Client: The target is a rubrerythrin diiron-binding domain-containing protein from Pseudodesulfovibrio.

Target sequence: MSTMSEPNTLGALLDLVARLEDAALGFYAELRERCPDSPEAAELLSAIMDDERLHARTVRDISASLPEFSRQTAVPSDIIERMEQTLEFVQSRDEELFASPDATCAAIERIESMEFDVVLSLVNVPEVEFDFTGQYVRNQAVDHTNKVYRLLRSLG

Starting minibinder: MSEIKKLLEEAKKEGSFELFLRVIHLVYKDAQKELAKNYKKLTDEEISEIVDDAFDEVEEIKKEFLQ

Folding the sequences together gives this model.
Amino acid sequence: MSTMSEPNTLGALLDLVARLEDAALGFYAELRERCPDSPEAAELLSAIMDDERLHARTVRDISASLPEFSRQTAVPSDIIERMEQTLEFVQSRDEELFASPDATCAAIERIESMEFDVVLSLVNVPEVEFDFTGQYVRNQAVDHTNKVYRLLRSLG
Amino acid sequence: MSEIKKLLEEAKKEGSFELFLRVIHLVYKDAQKELAKNYKKLTDEEISEIVDDAFDEVEEIKKEFLQ
């Protein structure tokens, strides 16, 4: 267990989500460097990388807007633990992740499953401007998901 | 489904945001499992619909929890 200065809180979760978005960006950038000359895959990866940058900024903006009492709200410790494990997995950049289409697709699914869960949960925080921020996040989630599954189909 | 509803009722009874987040997580996890299982035979529109349906379900759960 890493040293933590605070308990399992919404603030800690948002920080982890932003770090996962940054790690996902790095993973997709490395995948793009490793892909053979495929204009379609390169274009999808570039668009997905743009999404990860936007997601990280959005999560950080949400975190900065939360009052302190909301940041201290307890969240399930097992969700935090799974997020930390996913972050470490993505940051490892193990050569095995890029060794086969199946390994790469499994890595992408793991990253996207965790991002999808947590980002979508953020639209339910009472202090977020739901009508604008929530609808924007929802639209981005739909568009992003389609690009990810287009990429997965192209790789498999 | 009945497990999600049971957990939501517990979250409402206790006023537990932690349990509410767990309910939301389960809804999205189910959607992700459906996508992972089926994406090769789904159109973009069908994928969008699965994601949108998960959002709609979460919206209804949020309304119920906050009432």

Consultant: The structures and binding effects here are all model predictions, so experiments might show something different.

Client: Is the binder mutant L42→A stronger or weaker than the starting design?

Consultant: Stronger, by prediction, so it becomes the incumbent. In the binder's loop, L42 only grazes target R153, whereas A42 makes a backbone hydrogen bond to it. A smaller side chain may let the loop settle closer. Farther away, binder F17 gains contacts with target L122 and E127, and binder F20 with target V125.

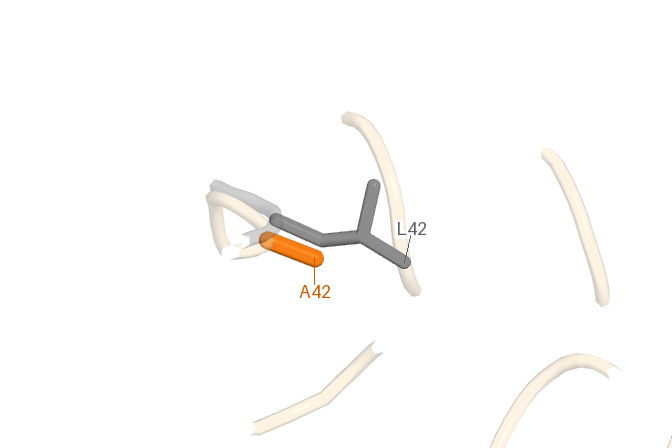
L42→A, with the old side chain gray and the new one orange; target residues, blue in close-ups, are too distant to appear here. The close-ups each come from a single predicted structure, whose polar contacts are dashed; only those that persist from model to model count as bonds in the text.

Client: How would Q32→N change the interaction?

Consultant: It is expected to weaken it. From the binder's helix 2, Q32 hydrogen-bonds to the target backbone at E109 and E112. Asparagine bonds to target S113 instead, probably because its shorter arm cannot reach that backbone.

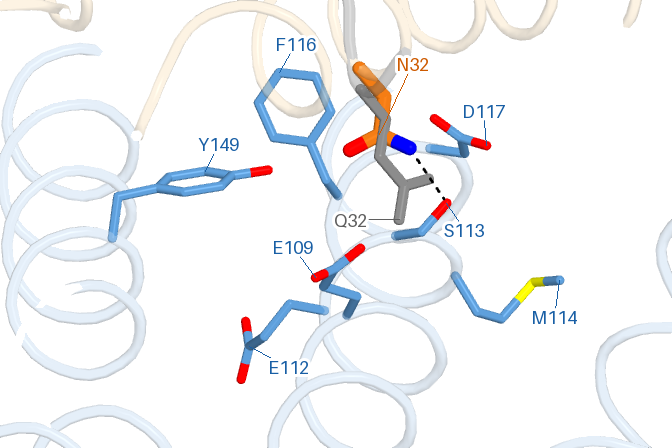
Q32→N, with target E109, E112, S113 and F116.

Client: True or false: L35→A binds less tightly than the incumbent.

Consultant: True, predicted binding falls. L35, in helix 2, rests against target T145 and Y149. Alanine keeps only Y149 and the binder shifts position, suggesting that leucine's bulk helps seat it.

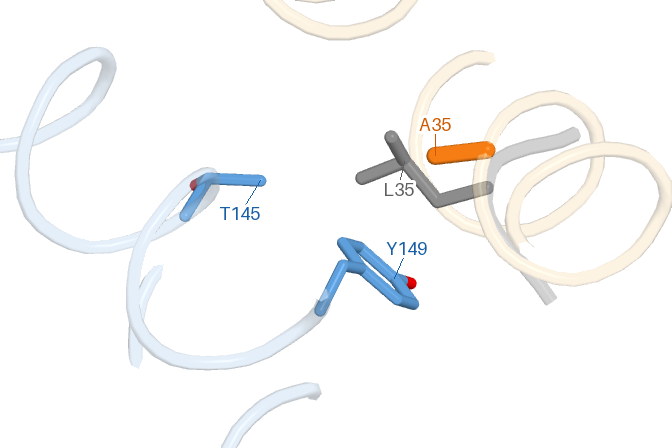
L35→A, with target T145 and Y149.

Client: Should I prioritize Y39→I when choosing binders to make?

Consultant: No, computed binding drops. Y39, in helix 2, lies against target Y149, L152 and R153, with a backbone hydrogen bond to R153. Isoleucine retains Y149 and L152 but loses R153, so the longer aromatic side chain seems to span this patch better.

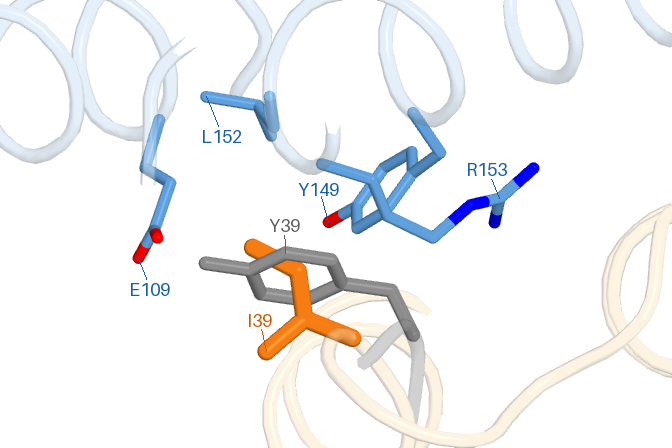
Y39→I, with target Y149, L152 and R153.

Client: Which better describes E18→K, stronger or weaker than the incumbent?

Consultant: Neither; predicted binding is equivalent, and E18 stays. Either residue at this helix 2 position touches target V75 and P76. Those neighbors are nonpolar, which may be why reversing the charge matters little.

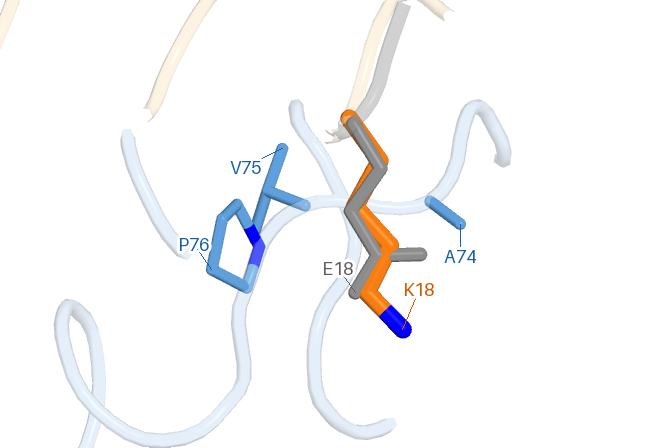
E18→K, with target A74, V75 and P76.

Client: What would D44→L do to the interaction?

Consultant: It would weaken it greatly, according to the model. D44, in the binder's helix 3, forms salt bridges with target R150 and R153. Leucine still touches target N146 and R150 but cannot pair with either positive charge, the likely source of the loss.

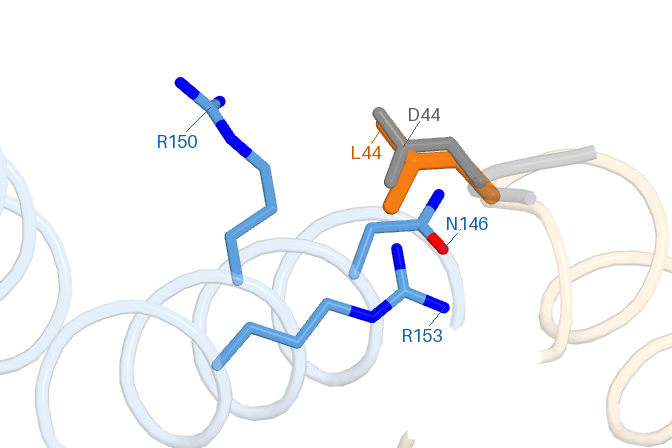
D44→L, with target N146, R150 and R153.

Client: True or false: K62→L loosens binding.

Consultant: True, and the predicted loss is large. K62, in helix 3, hydrogen-bonds to the target backbone at S121 and V123. Leucine has no side-chain donor and merely brushes target N124 and P126, so this end of the helix probably loses a tether.

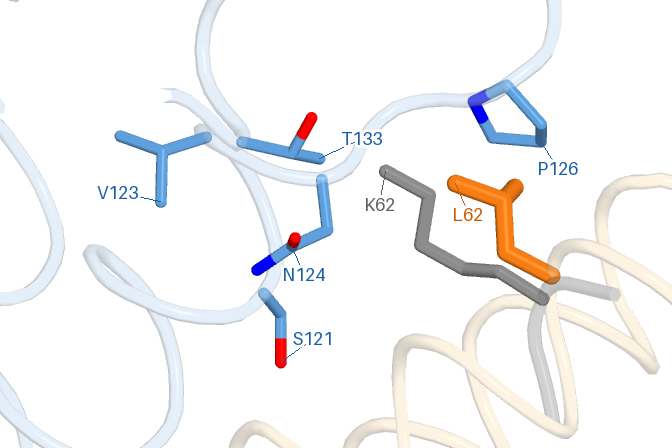
K62→L, with target S121, V123, N124 and P126.

Client: Does F17→S deserve priority?

Consultant: No, binding is expected to fall. The F17 ring, in helix 2, contacts target T73, L122 and E127, while little serine only skims T73 and A74. Binder L21 also loses target L122, so the ring may help hold the surrounding patch together.

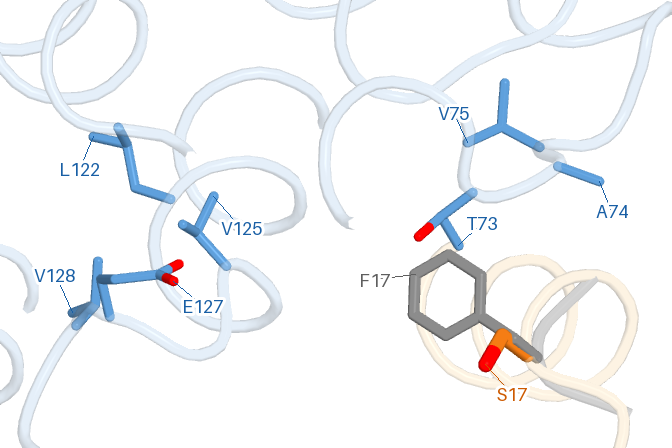
F17→S, with target T73, A74, L122 and E127.

Client: Is L35→Q a stronger or weaker binder than the incumbent?

Consultant: Much weaker, in the prediction. Like alanine, glutamine keeps target Y149 and loses T145. Size alone therefore seems insufficient, and burying a polar amide may cost more than leaving a gap.

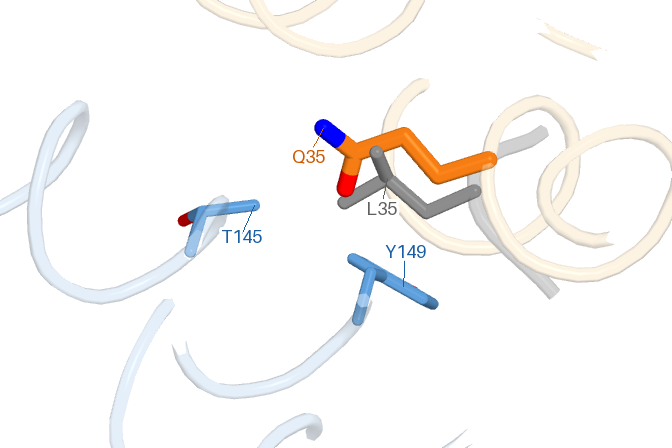
L35→Q, with target T145 and Y149.

Client: How would L21→V affect binding?

Consultant: The model suggests little change, so L21 stays. Valine reaches the same target residues from helix 2: V75, P76 and L122. A smaller hydrophobic side chain apparently suffices.

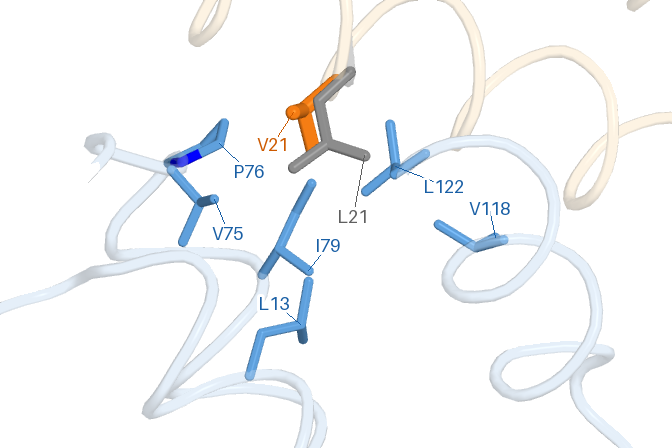
L21→V, with target V75, P76 and L122.

Client: True or false: K40→Y binds less tightly than the incumbent.

Consultant: True, far less tightly by prediction. Both residues at this helix 2 position hardly reach target R153, so local contacts don't explain it. Elsewhere, binder F17 loses target L122 and E127, and binder H25 loses its hydrogen bond to target R82.

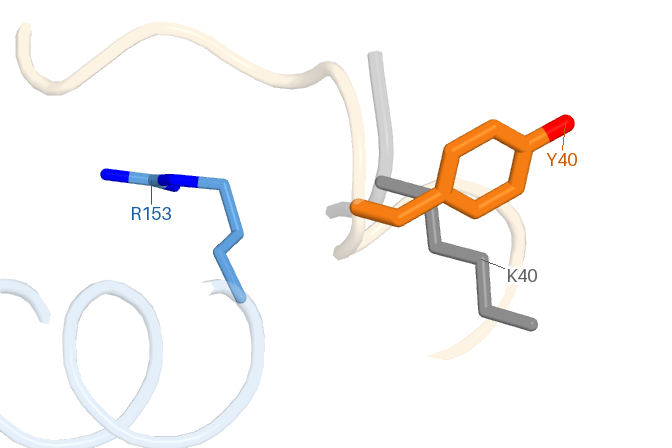
K40→Y, with target R153.

Client: Should I prioritize F55→Y?

Consultant: Yes, predicted binding rises, and this substitution joins L42→A in the new incumbent. F55, in helix 3, sits against target D117, R138 and A141. Tyrosine keeps the first two, trades A141 for L120 and V142, and hydrogen-bonds to D117. Its hydroxyl plausibly suits a site where a ring lies beside a carboxylate. The gain comes even though binder H25 loses its bond to target R82, and binder L35 its contact with target T145.

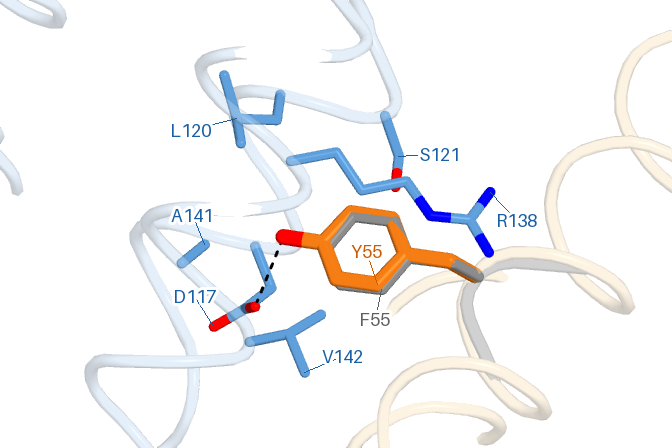
F55→Y, with target D117, L120, R138, A141 and V142.

Client: Which describes V58→F, stronger or weaker than that incumbent?

Consultant: Far weaker, as modelled. V58, in helix 3, only grazes target S121, and phenylalanine finds no stable target contact. The binder shifts, and its F17 loses target T73, L122 and E127. There may be no room for a ring in the original arrangement.

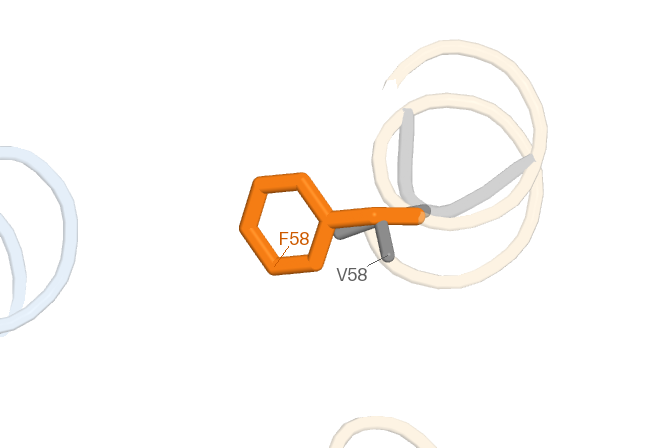
V58→F, with the old binder overlaid on the new pose and no target residue near enough to draw.

Client: How would D52→L change the interaction?

Consultant: It likely wouldn't change predicted strength, so D52 stays. This helix 3 aspartate makes a salt bridge and a backbone hydrogen bond with target R138. Leucine gives up both but lies against target R138 and V142. New packing, including binder S48 against target V142, may compensate.

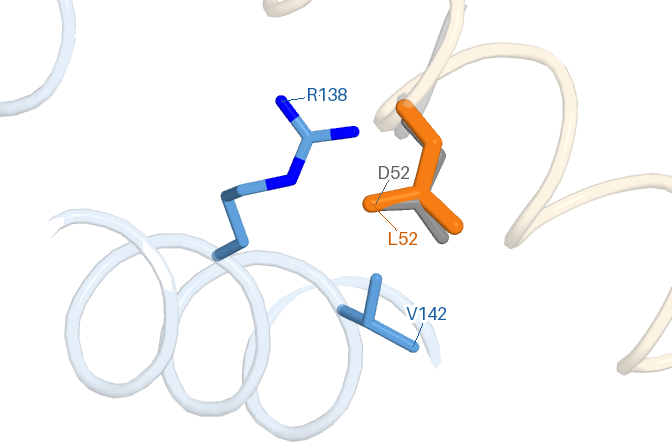
D52→L, with target R138 and V142.

Client: True or false: A36→T weakens binding.

Consultant: False; computed binding is roughly equal, and A36 stays. Both residues sit on helix 2 at the fringe of target E109 and Y149, where threonine adds no firm contact.

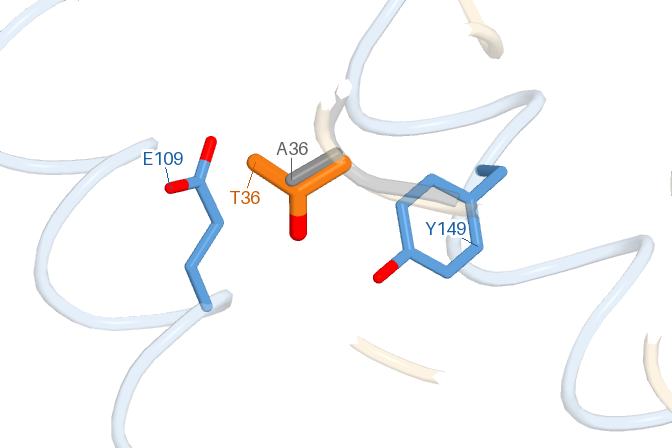
A36→T, with target E109 and Y149.

Client: Is Y28→R a mutant to prioritize?

Consultant: No, predicted binding falls sharply. Y28, in helix 2, nestles against target M114, D117 and V118 and hydrogen-bonds to S121. Arginine replaces all that with a salt bridge to target D117, apparently a poor exchange for the ring and its hydroxyl.

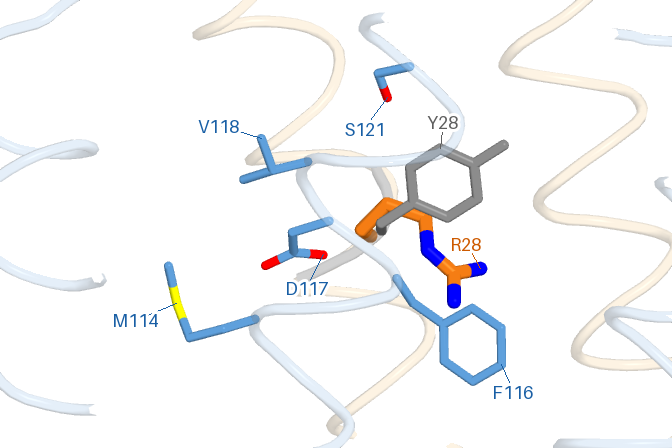
Y28→R, with target M114, D117, V118 and S121.

Client: Is I24→R stronger or weaker than the incumbent?

Consultant: It is predicted to be much weaker. I24, in helix 2, makes a hydrophobic contact with target V118. Arginine lies against target S121 and N124 instead, while binder F17 and F20 lose contacts. A long, charged side chain probably disrupts this nonpolar stretch.

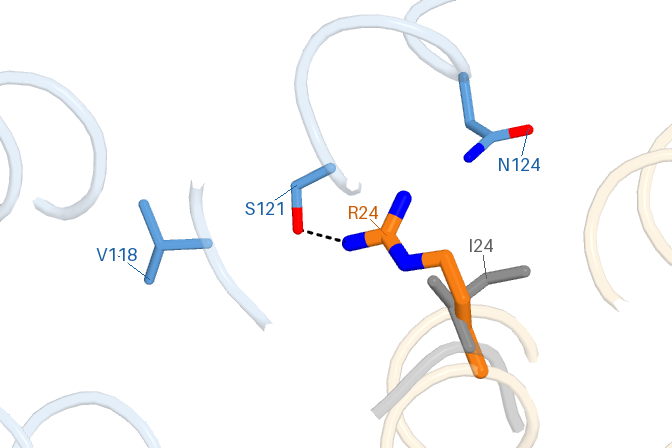
I24→R, with target V118, S121 and N124.

Client: Which design comes out best overall?

Consultant: The one carrying L42→A/F55→Y. It is predicted to bind better than the start, and its interface is modelled with confidence.

Final sequence: MSEIKKLLEEAKKEGSFELFLRVIHLVYKDAQKELAKNYKKATDEEISEIVDDAYDEVEEIKKEFLQ

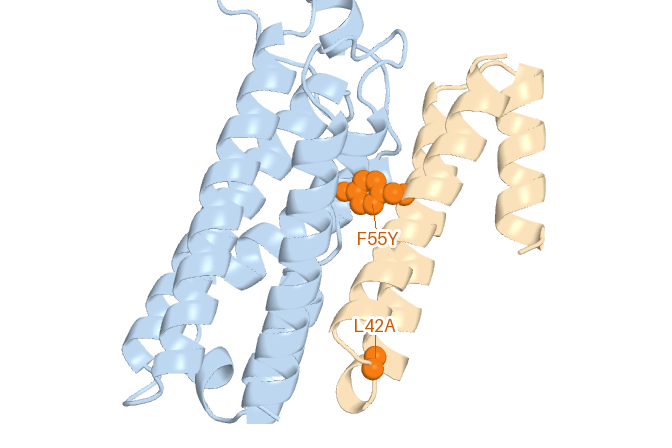
The final complex, with the target pale blue, the binder pale orange and the L42→A/F55→Y side chains as orange spheres.

Client: What does this target want from a binder?

Consultant: Along the binder's helix 2, the predictions favor hydrophobic and aromatic side chains: F17 near target L122, I24 on target V118, Y28 against target M114 and D117, and L35 and Y39 around target Y149. Binder position 21 accepts leucine or valine.

They also favor well-placed polar groups: binder Q32 and K62 reaching the target backbone, D44 pairing with target R150 and R153, and Y55 offering both a ring and a hydrogen bond to target D117. In the binder's loop, alanine is preferred to leucine at 42.

On the binder, the predictions argue against shrinking 17, 32, 35 or 39, putting arginine at 24 or 28 or glutamine at 35, and swapping the charges at 44 or 62 for leucine. Aromatic rings at 40 and 58 fare badly too, so scant target contact doesn't guarantee freedom to substitute. E18→K, A36→T and D52→L are each tolerated, with no expected gain.